# Reviewing a minibinder against a cyanobacterial cupin

The starting design is a 72-residue minibinder whose three helices lie against the strands and neighbouring loops of its target, a cupin 2 conserved barrel domain-containing protein from Cyanophyceae.

Target: MVQTTAIDRPFHLQLLLFNPASEQVINFEIVEYTHGQQTLYQQNVMSLGAKTELIEICDEKDVTIAVLEGYGSLTLNQEIIPLEPGRFIFIPAQMSYTLQTQTSLVFLLSRCESNLGLPEKAWAITL

Starting design: MKKKLTKQQIEVLKKILKVFGLKNINSMEKDFKKFIKKFKEKIKTPKEKEYFQKFIDVLYLLLIESGEIEEE

In silico complex, binder last:
Amino acid sequence: MVQTTAIDRPFHLQLLLFNPASEQVINFEIVEYTHGQQTLYQQNVMSLGAKTELIEICDEKDVTIAVLEGYGSLTLNQEIIPLEPGRFIFIPAQMSYTLQTQTSLVFLLSRCESNLGLPEKAWAITL
Amino acid sequence: MKKKLTKQQIEVLKKILKVFGLKNINSMEKDFKKFIKKFKEKIKTPKEKEYFQKFIDVLYLLLIESGEIEEE
Repeated sequence: MVQTTAIDRPFHLQLLLFNPASEQVINFEIVEYTHGQQTLYQQNVMSLGAKTELIEICDEKDVTIAVLEGYGSLTLNQEIIPLEPGRFIFIPAQMSYTLQTQTSLVFLLSRCESNLGLPEKAWAITL
Repeated sequence: MKKKLTKQQIEVLKKILKVFGLKNINSMEKDFKKFIKKFKEKIKTPKEKEYFQKFIDVLYLLLIESGEIEEE
């Protein structure tokens, strides 16, 4: 489960998103792509204060986590994965995970329908 | 129908770029590649590579839509 706070003012968002108070959880939606009634892809910025714990989060869609700032850990299948800037984690649908922050932590969270058929575009950057 | 980015979403994108040292929009593609490289070093499995590519494609599209990167 993720708690969210919607913030309309740009300066409040900048302040809270990158300077979260202890115990604060911010979930801000960047984009959502849909087809008909189905969400195909959603990307959010998550900002958690230090010493925050999100226990047994489970999603029906595939999830990815890309850490931007901060440190913590993610427990997945009894394996503890360190969270640090540059860490990218894929979490299959229906798989439960627990996230613990050591410092404040800012990461991108995506929710992606399996077999997502995003159009290939010439602008796409090849890795 | 494509959603238009709100002012809040644009500000969040700018903050993301600043975290990785992107200070000038006109140099953003070079610095975006540096940003991608930081993550690429930790990606191992085919599934991670597939989903990382989707993540990169979406982020790049958002930057174009925000006007922070111009299409060539």

The binder's first helix rests on target Phe28, Ile30 and Leu68. Its second covers the stretch from target Ala66 to Leu68 and from Gly86 to Phe88, and its third reaches target Asp62, Phe88, Phe90 and Leu108. All structures and binding changes here are computational predictions, not observations. Each trial mutates the template, meaning the best design so far, and is compared with it.

## Trial 1: I56D and L62N

In the binder's third helix, Ile56 grazes target Ile125 and Leu62 packs against target Val31. Replacing both is predicted to be deleterious. The variant has no reliable placement, perhaps because polar groups suit these greasy neighbours poorly, though the two mutations cannot be separated.

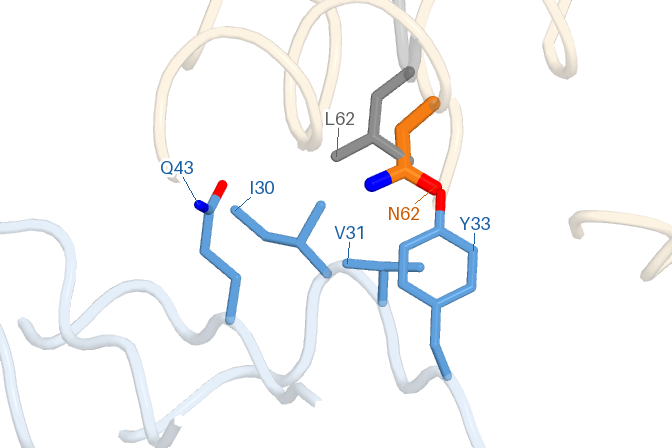
L62N overlaid on the template's pose near Ile30, Val31, Tyr33 and Gln43, with the old side chain gray, the new one orange and target residues blue. Here and below, any dashes link polar atoms that lie close in one sampled model; the discussion ignores those that don't recur across predictions.

## Trial 2: I43S and E71Q

Binder loop residue Ile43 leans on target Phe88, while Glu71 has no lasting contact. The modelled interaction gets weaker, and the docking becomes uncertain. Serine may cover Phe88 less well, but Gln71 could also contribute.

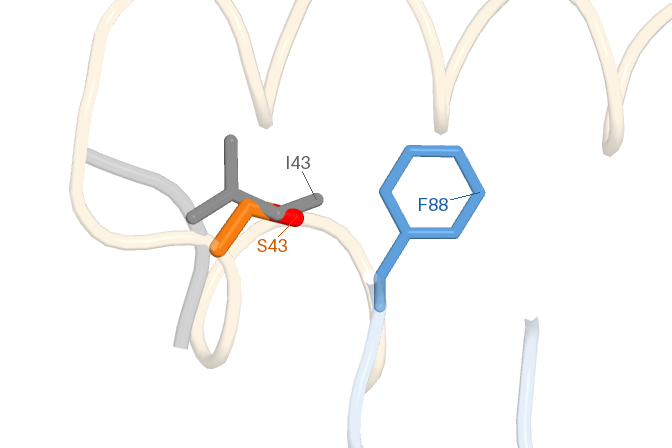
I43S overlaid on the template's pose beside target Phe88.

## Trial 3: Q9K

Gln9, in the binder's first helix, lies against target Phe28 and Ile30 and hydrogen-bonds to the backbone of Glu29 and Ile30. Lysine is predicted to be beneficial and joins the template. It keeps the packing and trades the hydrogen bonds for a salt bridge with target Glu29, a likely source of the gain. Binder Ile16 also picks up target Val45, and binder Phe39 reaches target Leu68.

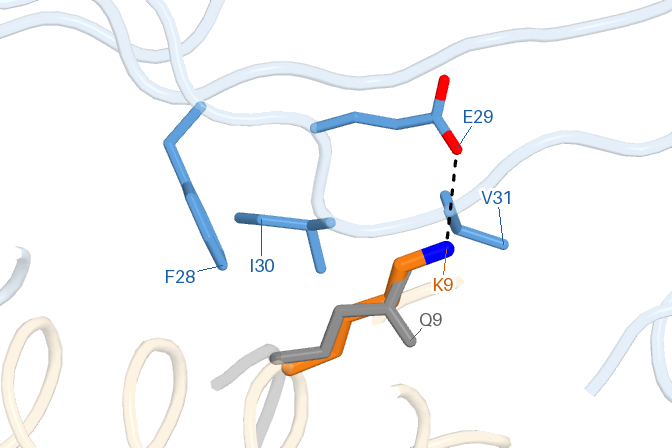
Q9K with target Phe28, Glu29, Ile30 and Val31.

## Trial 4: F52L

Binder Phe52, in the third helix, sits against target Phe88. The leucine variant is expected to be a much weaker binder. It finds no dependable pose, suggesting that a smaller aliphatic group cannot replace this meeting of aromatic rings.

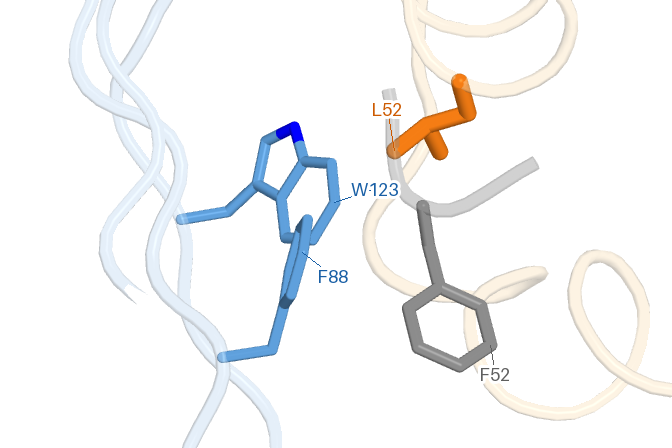
F52L near target Phe88 and Trp123.

## Trial 5: L59S

Leu59, in the same binder helix, only brushes target Gln43. The predicted effect of serine is strongly negative, with no settled binding mode. So light a contact hardly explains this; leucine may instead support the binder's fold.

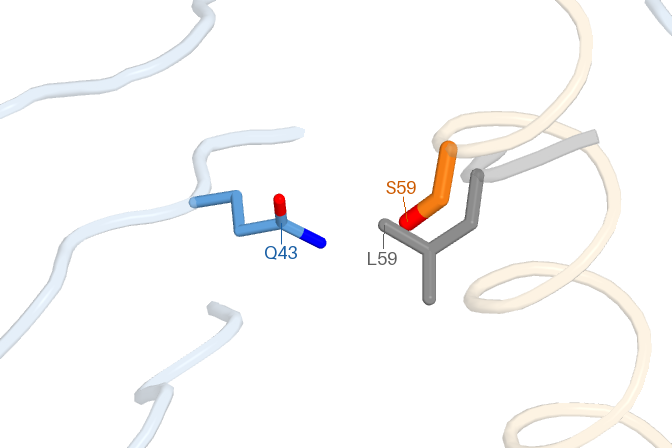
L59S beside target Gln43.

## Trial 6: F39A

From the binder's second helix, Phe39 spans target Ala66, Val67, Leu68, Gly86 and Arg87. Alanine is predicted to be deleterious. The model cannot place the variant securely, possibly because a methyl group neither covers the patch nor supports another arrangement.

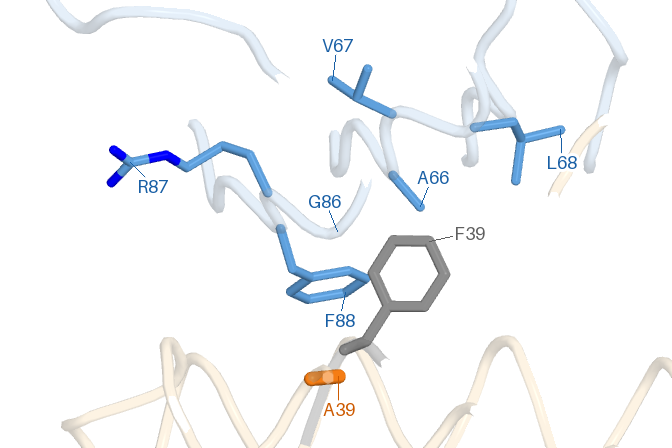
F39A overlaid on the template's pose, with target Ala66 to Leu68 and Gly86 to Phe88.

## Trial 7: F39N

The same binder ring, lying across target Ala66 to Leu68, Gly86 and Arg87, now becomes asparagine. This is predicted to be neutral, and the template stays. Asn39 makes no lasting contact and the binder shifts, losing Lys9's salt bridge while its Lys15 pairs with target Glu69 and its Val19 meets target Leu68. The new arrangement may compensate for the missing ring, although the contacts do not show why alanine fares differently.

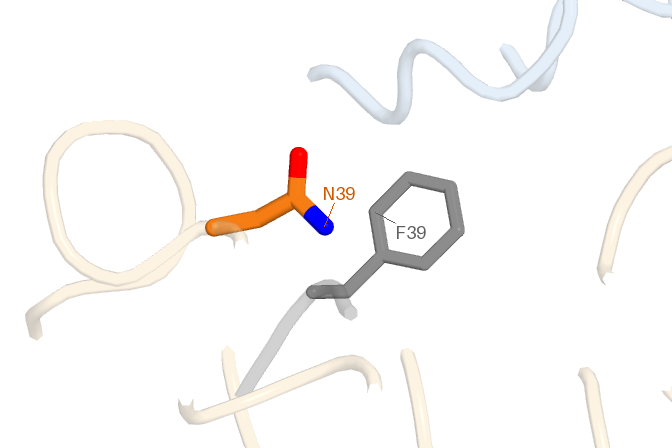
F39N with the template laid onto the variant's pose and no target residue near enough to draw.

## Trial 8: Y51L

Binder Tyr51, in the third helix, hydrogen-bonds to target Asp62 and packs against it, Thr64, Phe90 and Cys112. With leucine, the modelled interaction gets weaker and the pose is unresolved. Leucine lacks both the broad ring and the hydroxyl, and either could matter.

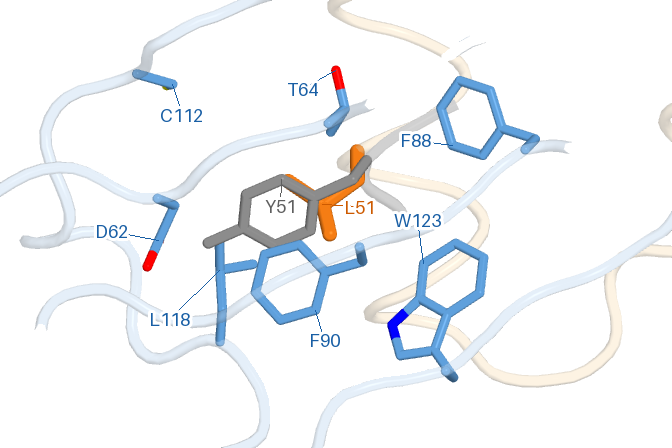
Y51L among target Asp62, Thr64, Phe88, Phe90 and Cys112.

## Trial 9: F55Y

One turn along, binder Phe55 nestles among target Gln43, Ala66, Phe88 and Leu108. Adding a hydroxyl is predicted to be highly deleterious. No trustworthy pose emerges; this mostly nonpolar site probably lacks room or a hydrogen-bond partner for it.

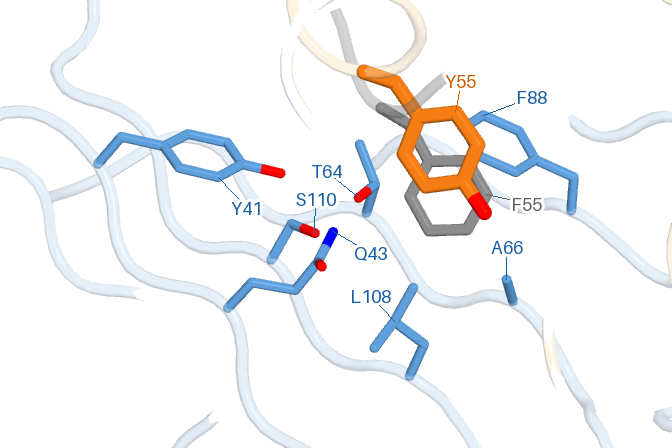
F55Y with target Gln43, Ala66, Phe88 and Leu108.

## Trial 10: Q8K and K9Q

Binder Gln8 touches target Phe28, while its neighbour Lys9 contacts Phe28 and Ile30 and pairs with Glu29. Swapping the two is expected to give a weaker binder, and leaves the placement in doubt. Undoing Q9K plausibly costs something, with no sign that lysine one position earlier can substitute.

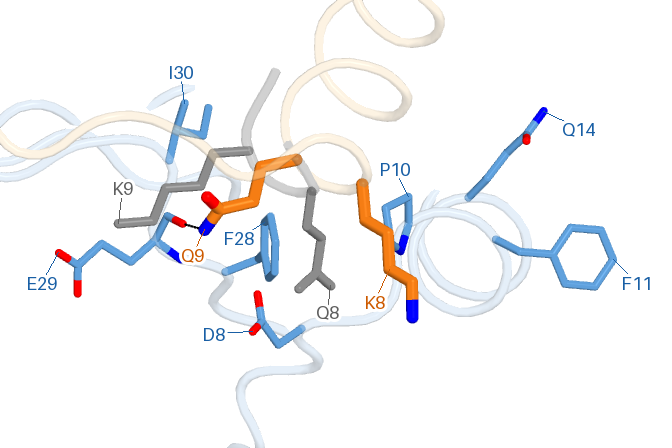
Q8K and K9Q near target Phe11, Phe28, Glu29 and Ile30.

## Trial 11: V12T

Val12, in the binder's first helix, rests on target Phe28. The predicted effect of threonine is neutral, so valine remains. Thr12 holds that contact and adds target Leu13, its similar branched shape apparently sufficing.

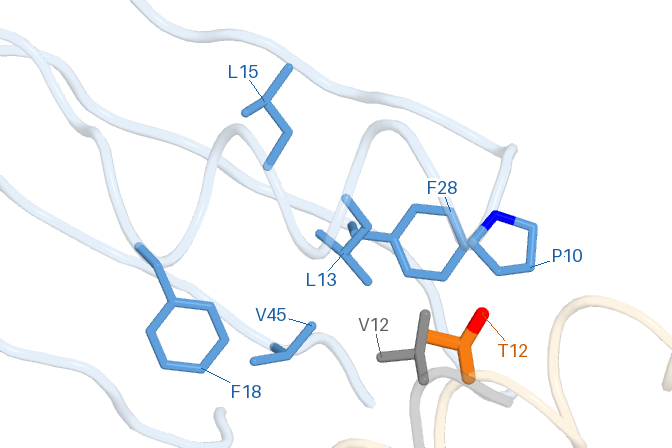
V12T near target Leu13, Phe18 and Phe28.

## Trial 12: V58L

In the third helix, binder Val58 fits between target Val31, Tyr33, Tyr41 and Trp123. Leucine weakens the modelled interaction. Its variant docks ambiguously, perhaps because the longer side chain crowds the surrounding rings.

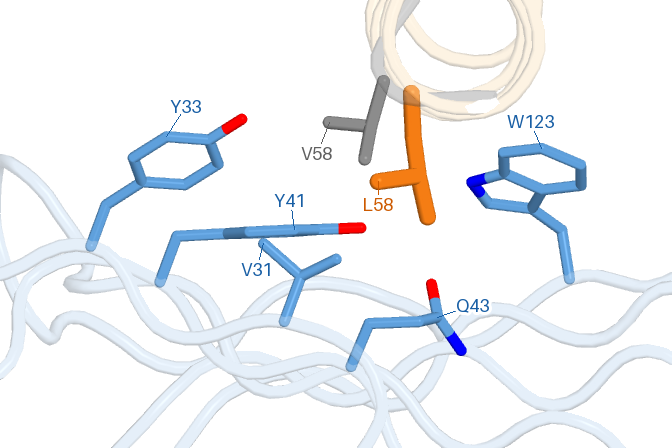
V58L among target Val31, Tyr33, Tyr41 and Trp123.

## Trial 13: E65V

Binder Glu65, late in the third helix, has no persistent target partner. Valine is expected to make a far weaker binder, with no clear pose. Contacts offer no explanation, though valine removes a charge and is less suited to helices.

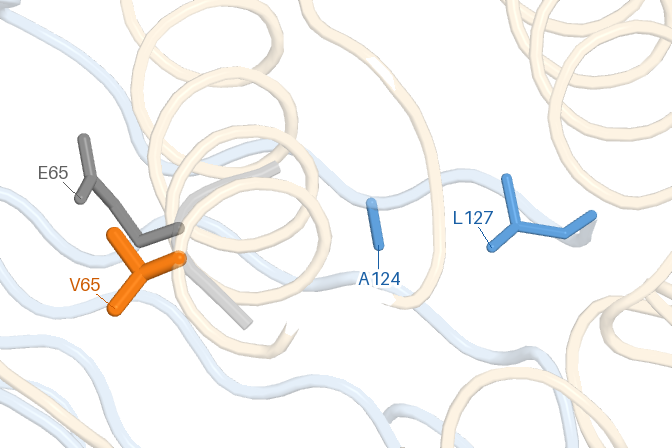
E65V with target Ala124 and Leu127.

## Trial 14: K47H

Near the start of the third helix, binder Lys47 lies against target Phe90. The predicted effect of histidine is strongly negative. A convincing pose is lacking; the shorter, usually uncharged ring may be unable to mimic lysine's flexible reach over an aromatic surface.

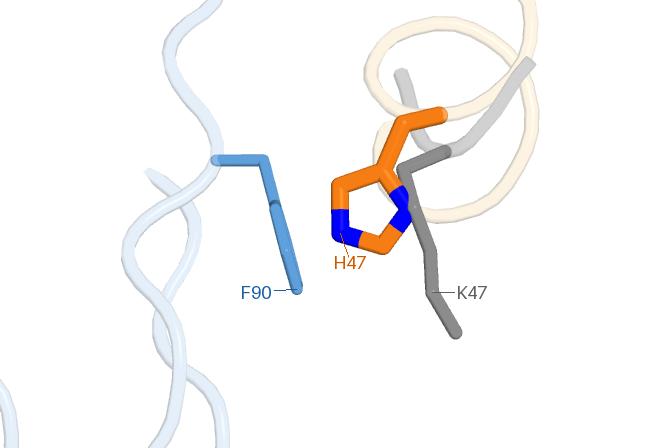
K47H overlaid on the template's pose beside target Phe90.

## Trial 15: F55G

Glycine removes the binder ring that contacts target Gln43, Ala66, Phe88 and Leu108. This is predicted to be deleterious, and the docking is uncertain. Glycine would empty the site and may loosen the helix. Together with the larger predicted loss for tyrosine, this suggests a close, nonpolar fit.

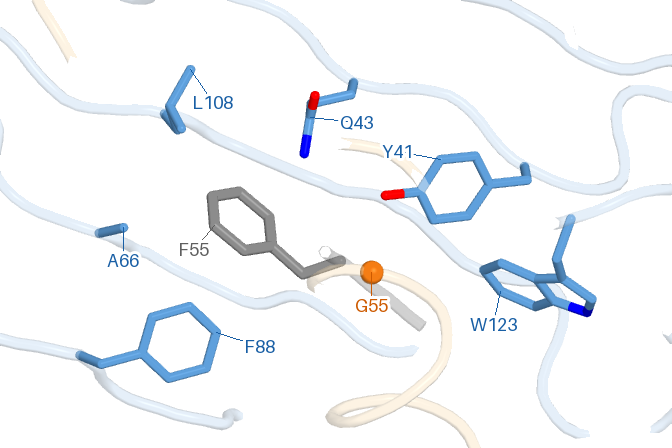
F55G with target Gln43, Ala66, Phe88 and Leu108.

## Trial 16: Q8V

Binder Gln8, which contacts target Phe28, now changes alone. The modelled interaction gets weaker, without a well-defined pose. Valine may lack the reach or helix preference of glutamine, so a greasier residue need not help beside an aromatic one.

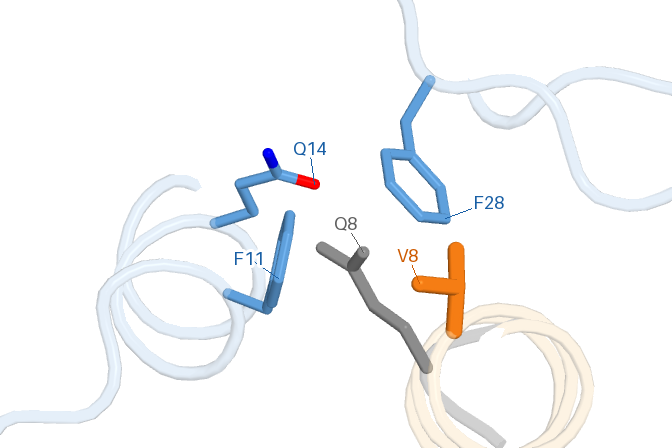
Q8V near target Phe11, Gln14 and Phe28.

## Trial 17: I25P

Ile25 sits in the loop between the binder's first two helices and makes no regular target contact. Proline is predicted to be highly beneficial and enters the template. Pro25 also stays off the target, but binder Gln8 gains target Leu13, and binder Val12 gains Leu17 and Ile30. Binder Phe39 releases target Leu68, and binder Lys42 loses a hydrogen bond to target Pro85's backbone. A stiffer loop may seat the first helix better.

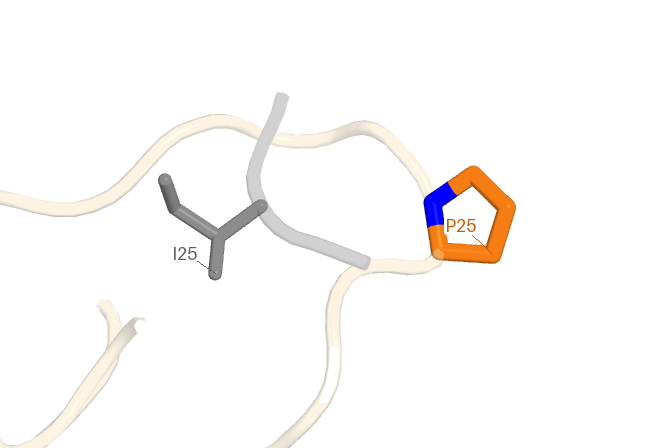
I25P with the earlier binder laid onto the variant's pose and no target residue near enough to draw.

## Trial 18: E11K and D57G

Binder Glu11, in the first helix, skims target Gln14, while Asp57, in the third, has no stable contact in this template. The predicted effect is positive, and both mutations are kept. Lys11 lightly touches target Phe11 and Gln14, and Gly57 grazes Ala122. Binder Phe32 gains target Ile125, while binder Lys40 packs against target Leu127 and hydrogen-bonds to its backbone. Closer contact with the target's tail or reduced negative charge may help, but neither mutation can be credited alone.

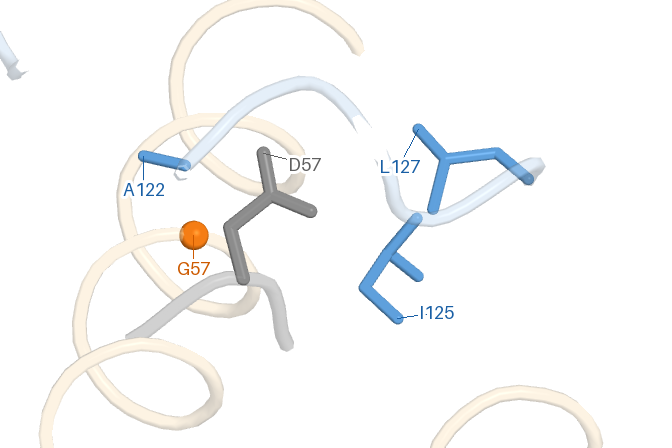
D57G near target Ala122, Ile125 and Leu127.

## What this target wants from a binder

The best design carries Q9K, E11K, I25P and D57G. It is expected to be a much stronger binder than the start, and its interface is modelled with confidence.

Final design: MKKKLTKQKIKVLKKILKVFGLKNPNSMEKDFKKFIKKFKEKIKTPKEKEYFQKFIGVLYLLLIESGEIEEE

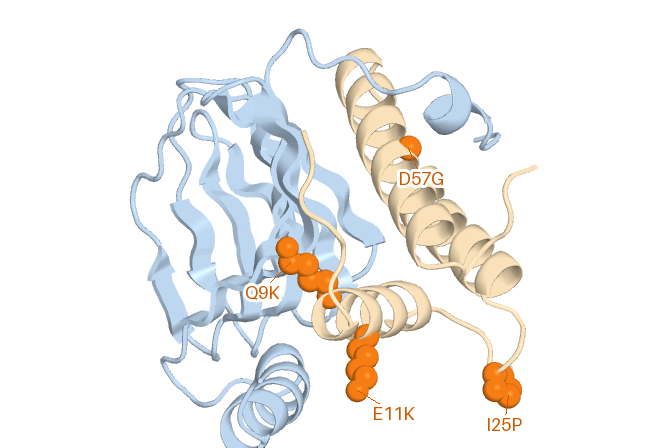
The final complex, with the target pale blue, the binder pale orange and the mutated side chains as orange spheres.

The predictions favor an aromatic centre on the binder's third helix: Tyr51 at target Asp62 and Phe90, Phe52 on target Phe88, and Phe55 between target Ala66, Phe88 and Leu108. Around it, they favor a long Lys47 against target Phe90 and a compact Val58 by target Tyr33 and Tyr41. On the first helix, they favor Gln8 beside target Phe28, Lys9 paired with target Glu29, and a small branched residue at position 12. Binder Phe39 covers a broad patch, although asparagine matches it in a shifted pose.

Positions with little contact matter too. The predictions favor Pro25, the Lys11 and Gly57 pair, and keeping Leu59 and Glu65. They argue against shrinking the central aromatics, adding a hydroxyl at position 55 or lengthening position 58. Polar replacements for Ile43, Ile56 and Leu62 also look unpromising, though that evidence comes only from paired mutations.